A binder to this site on an alphaproteobacterial exonuclease must satisfy two kinds of chemistry. The helical surface exposes tryptophan, methionine and alanine, which invite nonpolar packing, beside glutamates that are costly to bury without polar partners.

The target sequence is: MRAKYIDRLAGEILTGEPDPDSFSTAHMERGKEMEAEARAWYAMTYAPVEQVGFIRLGRAGASPDSLVGDAGGLEIKTAMPTVHLPRLRKGELPNEHRAQVQGNLWISGRQWWDFMSYWPGLPPLVIRVPRDEAYIAKLAAAVDAFNEELDAAVDAIRTFQDFRRAAA

The starting binder is a nanobody: QVQLQESGGGLVQPGGSLRLSCAASGSISRIVATGWYRQDPGKGRELVALITRGGRTNYAGSVKGRFTISRDNAKNTVYLEMSSLKPEDTAVYYCNAARLDGSGTAEFFWGQGTQVTVSS

In silico complex, binder last:
Amino acid sequence: MRAKYIDRLAGEILTGEPDPDSFSTAHMERGKEMEAEARAWYAMTYAPVEQVGFIRLGRAGASPDSLVGDAGGLEIKTAMPTVHLPRLRKGELPNEHRAQVQGNLWISGRQWWDFMSYWPGLPPLVIRVPRDEAYIAKLAAAVDAFNEELDAAVDAIRTFQDFRRAAA
Amino acid sequence: QVQLQESGGGLVQPGGSLRLSCAASGSISRIVATGWYRQDPGKGRELVALITRGGRTNYAGSVKGRFTISRDNAKNTVYLEMSSLKPEDTAVYYCNAARLDGSGTAEFFWGQGTQVTVSS
Repeated sequence: MRAKYIDRLAGEILTGEPDPDSFSTAHMERGKEMEAEARAWYAMTYAPVEQVGFIRLGRAGASPDSLVGDAGGLEIKTAMPTVHLPRLRKGELPNEHRAQVQGNLWISGRQWWDFMSYWPGLPPLVIRVPRDEAYIAKLAAAVDAFNEELDAAVDAIRTFQDFRRAAA
Repeated sequence: QVQLQESGGGLVQPGGSLRLSCAASGSISRIVATGWYRQDPGKGRELVALITRGGRTNYAGSVKGRFTISRDNAKNTVYLEMSSLKPEDTAVYYCNAARLDGSGTAEFFWGQGTQVTVSS
């Protein structure tokens, strides 16, 4: 608790920014600006990026942040210093983002995905994540199981509707 | 639109110093990063140094400790101070700026380049 409070205070001191009165709108604009700054840093340091919309593979989909060249992609997470600094110290892909990164790899068919953690004024973390085919197979199986459950639920609703019409 | 004008290139002896300038004009308020790249004939462009709007810098390992990137906001100019120059620093140096568009996508602008030659 005390360490997290100290990290929060350090972040406020390093940024020097108080919250504005139009907090939600200003907060969203600041988030967009930070993500674009991170993307610019990446593009200037590593390789050009292309922002994309929703990508589909059958009944599965992903909304990756960017594609990188022909073979890769980029996921950007702008994170408060209380989150970013521990990531820098560990130097690994955070476990909570593994499914998203491997999902992007699965849906896009690409070979690697860079994960970037970023906060202005602090060093960025960039981790290159390769395809994990065993993990991707588990993701694909889970999506198949979900779609089967959804189909069964839809059929149950249709059966209930048909029963209700016949009873009326 | 952003226009970038490089200057300060030239011929210098090994061990010498040069200062490159990149003056930005046009719609510059949303520039989030500016950098210097260099290119030998027949090779791709290599990032030399960059500086973000927040002042964060990054350097290629080959120039770290010898080159310094800085920004003068009053003049809208980014500088590359090059010292202890070596023959392998010979290249065309390009300024590149990243600017946010209205959607938050980064758009990139290049200067024309300035020649740096390090030779006896």

Numbering runs sequentially along each chain rather than by an antibody scheme. All structures and effects on binding are computed, and none has been tested experimentally.

Initially, binder residues L50, T52, R56 and N58 gather around target W41, while binder Y37 and L50 meet target M44. In the binder's CDR3 loop, T105 hydrogen-bonds to target Q51. This design is the current lead until a variant surpasses it, and all mutations are in the binder.

## Step 1: G35P and F108I

Introduced into the current lead, G35P and F108I are predicted to impair binding. Originally, G35 in CDR1 grazes target M44 and F108 in CDR3 rests on target A43. The variant cannot be placed reliably. Proline may distort the backbone, but neither mutation is tested alone, and both are dropped.

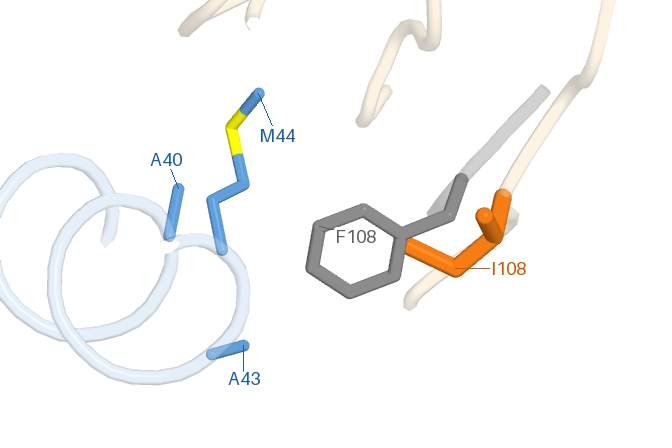
F108I is overlaid on the earlier pose near target A40, A43 and M44, with the old side chain gray, the new one orange and target residues blue. In every panel, a dashed line is a polar contact in that particular model; only those that persist from model to model count as bonds in the text.

## Step 2: A33I, G35P and N96Y

With A33I, G35P and N96Y, modeled binding goes down. The original residues, in CDR1 and CDR3, all lie at the edge of target M44. Larger replacements may crowd it, although no dependable pose exists to show this. The lead stands.

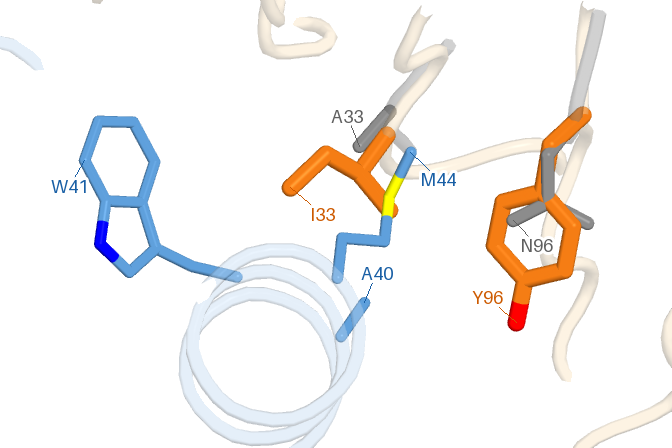
A33I and N96Y are overlaid on the earlier pose near target A40, W41 and M44.

## Step 3: G35V, R53A and N58W

There is reason to expect that G35V, R53A and N58W weaken binding. In the lead's CDR2, R53 brushes target E33 and N58 lies against target W41; the new contacts are uncertain. Each variant so far replaces G35, suggesting little room for a side chain there, though other mutations always accompany it.

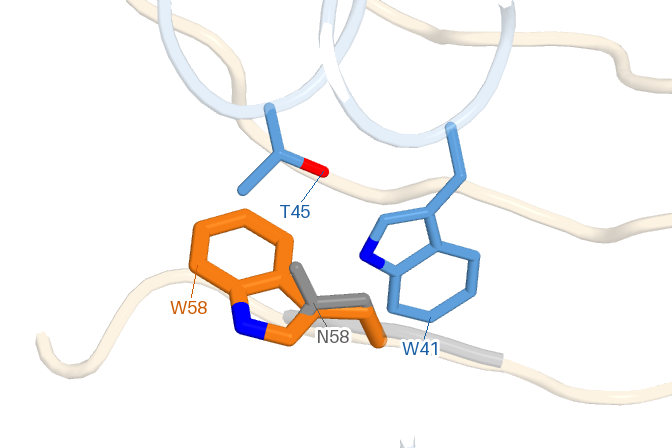
N58W is overlaid on the earlier pose beside target W41 and T45.

## Step 4: G54Y, R56G and G104Y

Together, G54Y, R56G and G104Y greatly raise predicted affinity. The tyrosines replace glycines that made little or no contact: Y54 in CDR2 now meets target E37 and P120, and Y104 in CDR3 lies against target K32 and E33. G56 gives up arginine's packing with target W41 and G121 through P123.

The newly covered surface plausibly outweighs that loss, although the credit cannot be divided. This variant becomes the current lead.

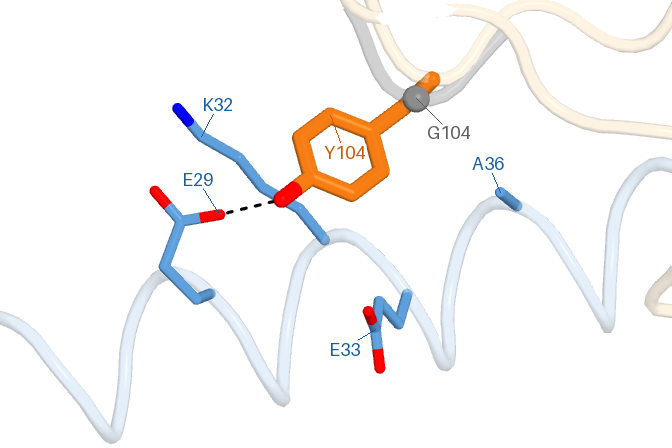
G104Y is shown with target E29, K32, E33 and A36.

## Step 5: A98S and Y104W

Following A98S and Y104W, computed binding is sharply reduced. W104 keeps the tyrosine's partners and adds target E29, while S98 brings a hydroxyl near the nonpolar target A40 and M44. Farther along CDR3, T105 loses its hold on target Q51. The loop may have shifted at a cost greater than the added packing repays. Neither mutation is kept.

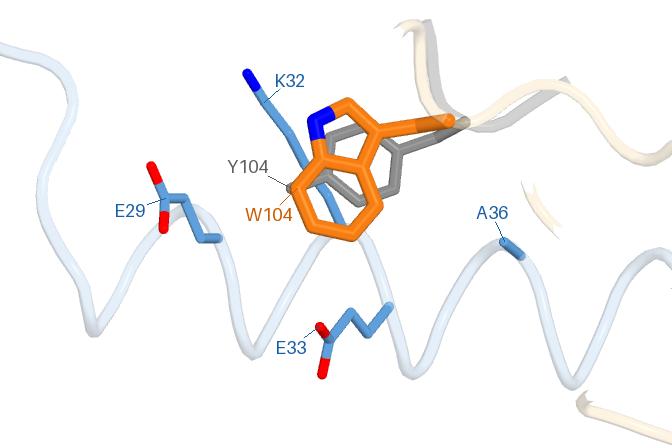
Y104W is shown with target E29, K32, E33 and A36.

## Step 6: T52P and A98M

T52P and A98M signal a large predicted loss of affinity. In the lead, T52 sits against target E37 and W41, and A98 just reaches target A40. With no trustworthy pose, backbone strain from proline and crowding by methionine remain conjectures. Both are discarded.

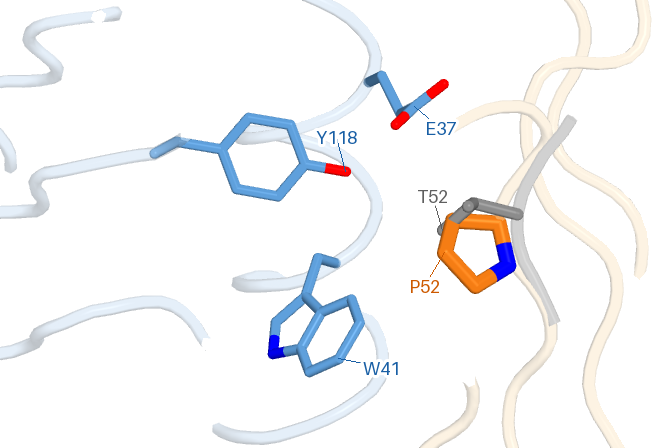
T52P is overlaid on the earlier pose near target E37, W41 and Y118.

## Step 7: G56E, T57S and L100S

Placed in the current lead, G56E, T57S and L100S leave predicted binding about the same. E56 recovers the packing arginine once made, S57 still skims target W41, and S100 trades contact with target A36 for a hydrogen bond to target E33. Losses elsewhere, including binder L47 against target T45, may cancel these gains. The lead is unchanged.

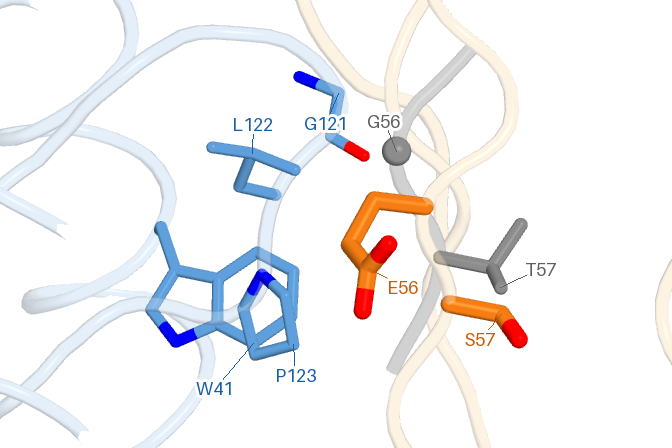
G56E and T57S are shown with target W41, G121, L122 and P123.

## Step 8: L50H and N58D

With L50H and N58D, modeled binding falls far below the lead's. H50 still touches target W41 and M44, and D58 stays against W41 but loses the lead's hydrogen bond to target T45. Burying a polar ring and a carboxylate on this nonpolar patch is probably costly, even though the packing persists. Neither is retained.

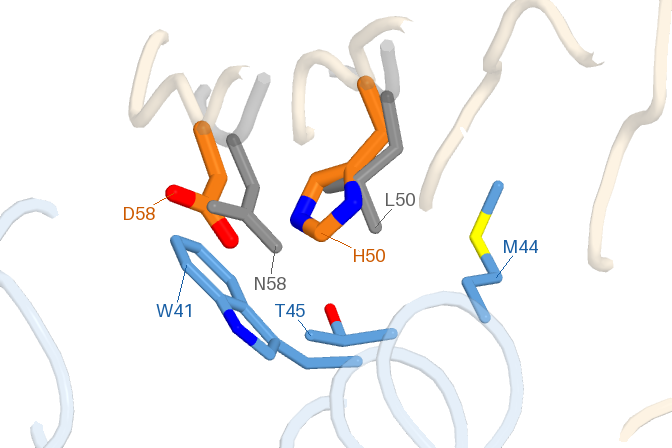
L50H and N58D are shown with target W41, M44 and T45.

## Step 9: G56Y, Y104W and F108D

G56Y, Y104W and F108D are expected to make binding much weaker. No reliable pose emerges. Since the lead's F108 leans on target M44, aspartate would replace a hydrophobic contact with a charge, but the larger rings at binder positions 56 and 104 may also contribute. The lead stands.

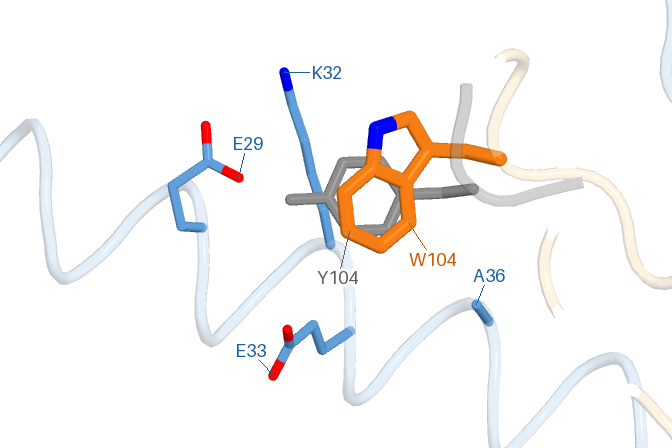
Y104W is overlaid on the earlier pose near target E29, K32, E33 and A36.

## Step 10: T34Q, Y104R and T105Q

Together, T34Q, Y104R and T105Q keep predicted affinity roughly level. R104 preserves packing with target K32 and E33 and forms salt bridges to target E29 and E33. Q105 retains the hydrogen bond to target Q51, and Q34 stays peripheral. Exposed salt bridges often yield little because water competes for the charges, and here binder T52 also loses its packing. The variant is not adopted.

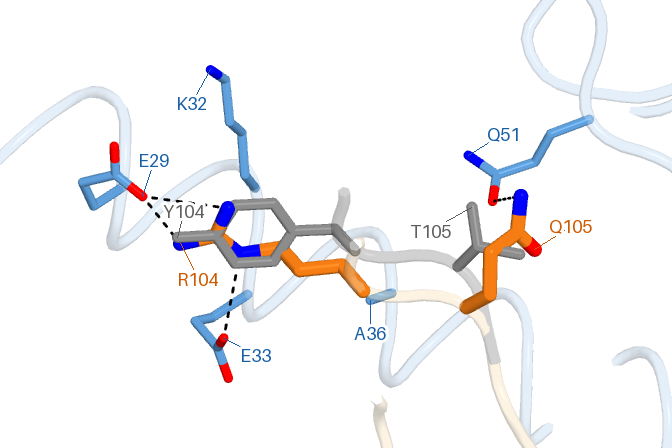
Y104R and T105Q are shown with target E29, K32, E33 and Q51.

## Step 11: Y54S and G55D

Following Y54S and G55D, computed binding is enhanced. Where tyrosine rested against target E37, S54 hydrogen-bonds to it while still touching target P120. A small donor appears to suit this carboxylate. D55, like the glycine before it, has no persistent target contact, but an indirect contribution is possible. Both mutations enter the current lead.

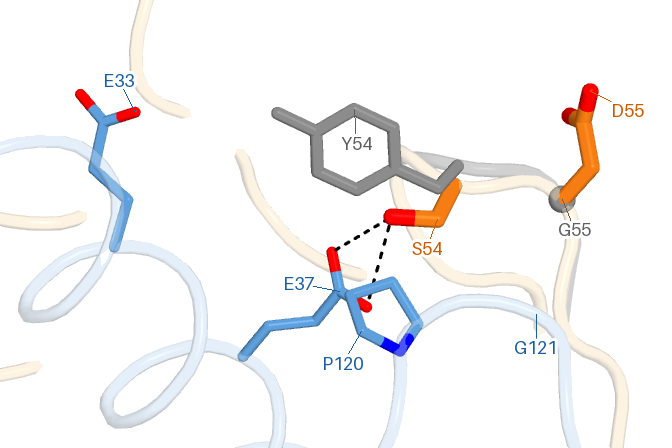
Y54S and G55D are shown with target E33, E37, P120 and G121.

## Step 12: T52L and A106G

T52L and A106G point to a loss of predicted affinity. L52 keeps threonine's contacts and also reaches target Y118. The backbone of G106 hydrogen-bonds to target Q51, but binder T105 loses its own bond there, and binder Y104 leaves target E33. A rearranged CDR3 may explain the decline, and neither mutation is kept.

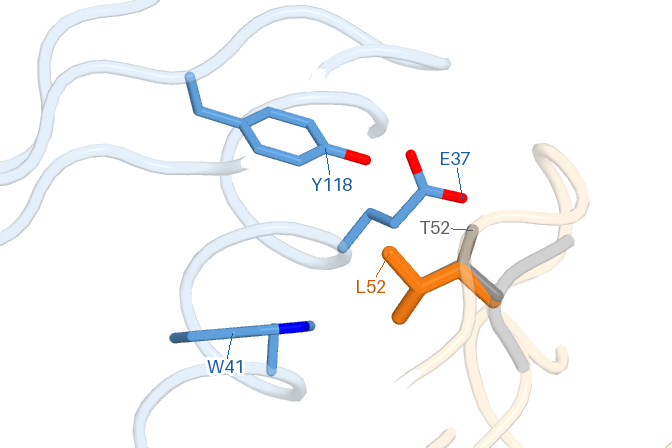
T52L is shown with target E37, W41 and Y118.

## Step 13: V32Y, R53L and N58L

Swapped into the current lead, V32Y, R53L and N58L are predicted to impair binding severely. Y32 in CDR1 gains a hydrogen bond to target Y118, while L53 falls out of contact. L58 touches target T45 but cannot reproduce asparagine's hydrogen bond, and binder S54 loses its bond to target E37. The lost interactions may matter more than the new ones. The lead stands.

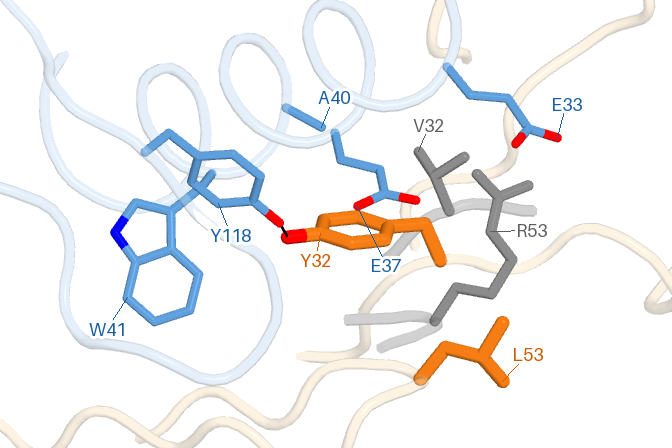
V32Y and R53L are shown with target E33, E37, A40, W41 and Y118.

## Step 14: N58I and L100T

With N58I and L100T, modeled binding drops steeply. The variant's position is uncertain, but isoleucine lacks the amide that bonds to target T45, and threonine offers target A36 less nonpolar surface than leucine does. Either could contribute, and both are dropped.

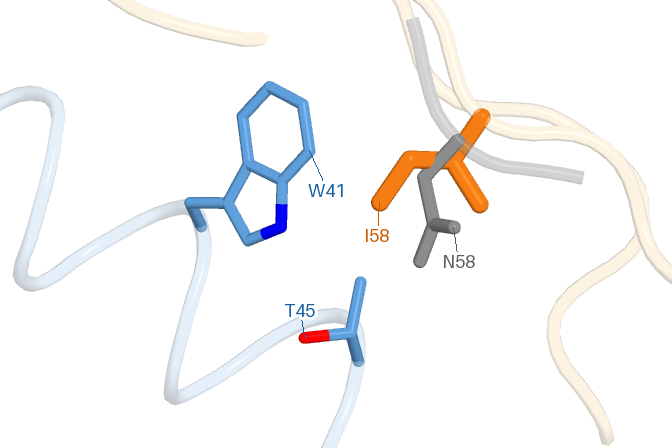
N58I is overlaid on the earlier pose beside target W41 and T45.

## Step 15: A33L, T57H and L100N

There is reason to expect weaker binding from A33L, T57H and L100N. L33 extends alanine's light contact into packing with target A40, W41 and M44, while H57 and N100 keep their predecessors' partners. However, binder S54 and N58 lose their hydrogen bonds, perhaps because added bulk displaces CDR2. The variant is set aside.

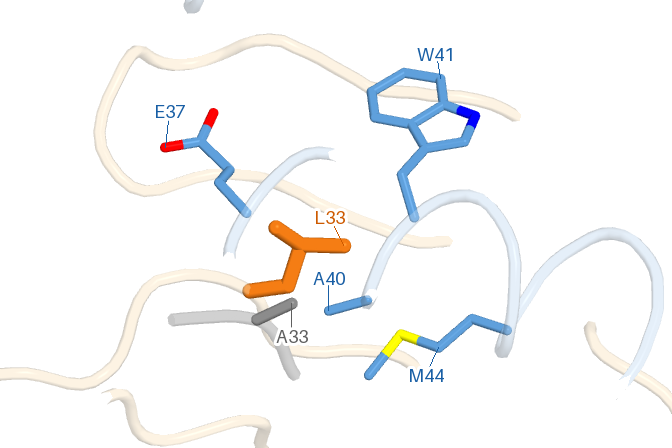
A33L is shown with target E37, A40, W41 and M44.

## Step 16: S54K and G56S

Together, S54K and G56S lower predicted affinity. K54 retains contact with target P120 but loses serine's hydrogen bond to target E37, while S56 settles against target G121. Binder R53 gains a salt bridge to E37, apparently without compensating. Neither mutation is carried forward.

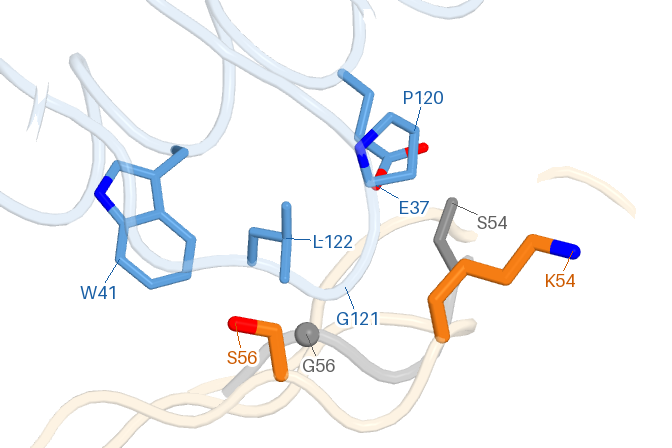
S54K and G56S are shown with target E37, W41, P120 and G121.

## What the target wants

The best design comes from step 11 and is predicted to bind far better than the start, with a confidently modeled interface. Its net mutations are G54S, G55D, R56G and G104Y.

Its sequence is: QVQLQESGGGLVQPGGSLRLSCAASGSISRIVATGWYRQDPGKGRELVALITRSDGTNYAGSVKGRFTISRDNAKNTVYLEMSSLKPEDTAVYYCNAARLDGSYTAEFFWGQGTQVTVSS

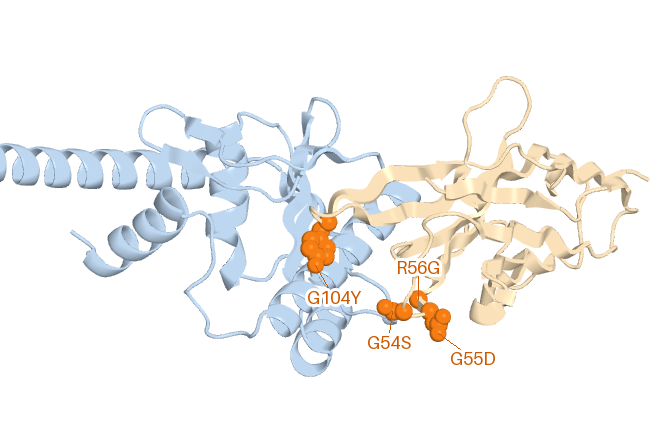
The final complex shows the target in pale blue and the binder in pale orange, with side chains that differ from the start as orange spheres.

The predictions favor a hydrophobic center, with binder Y37, L50 and F108 around target M44, and binder L50, T52 and N58 against target W41. Y37 also hydrogen-bonds to the M44 backbone. Around this center they favor well-placed polar groups: serine at binder position 54 for target E37, asparagine at 58 for target T45, and threonine or possibly glutamine at 105 for target Q51. At binder position 104, tyrosine covers target K32 and E33, and arginine appears tolerable.

The predictions disfavor variants that enlarge binder A33, G35 or A98, make positions 50 or 108 polar, replace T52 or N58, or put tryptophan at 104. Because these mutations come in combinations, each warning is an inference. Across the series, extra packing tends not to improve modeled binding when established hydrogen bonds are lost with it.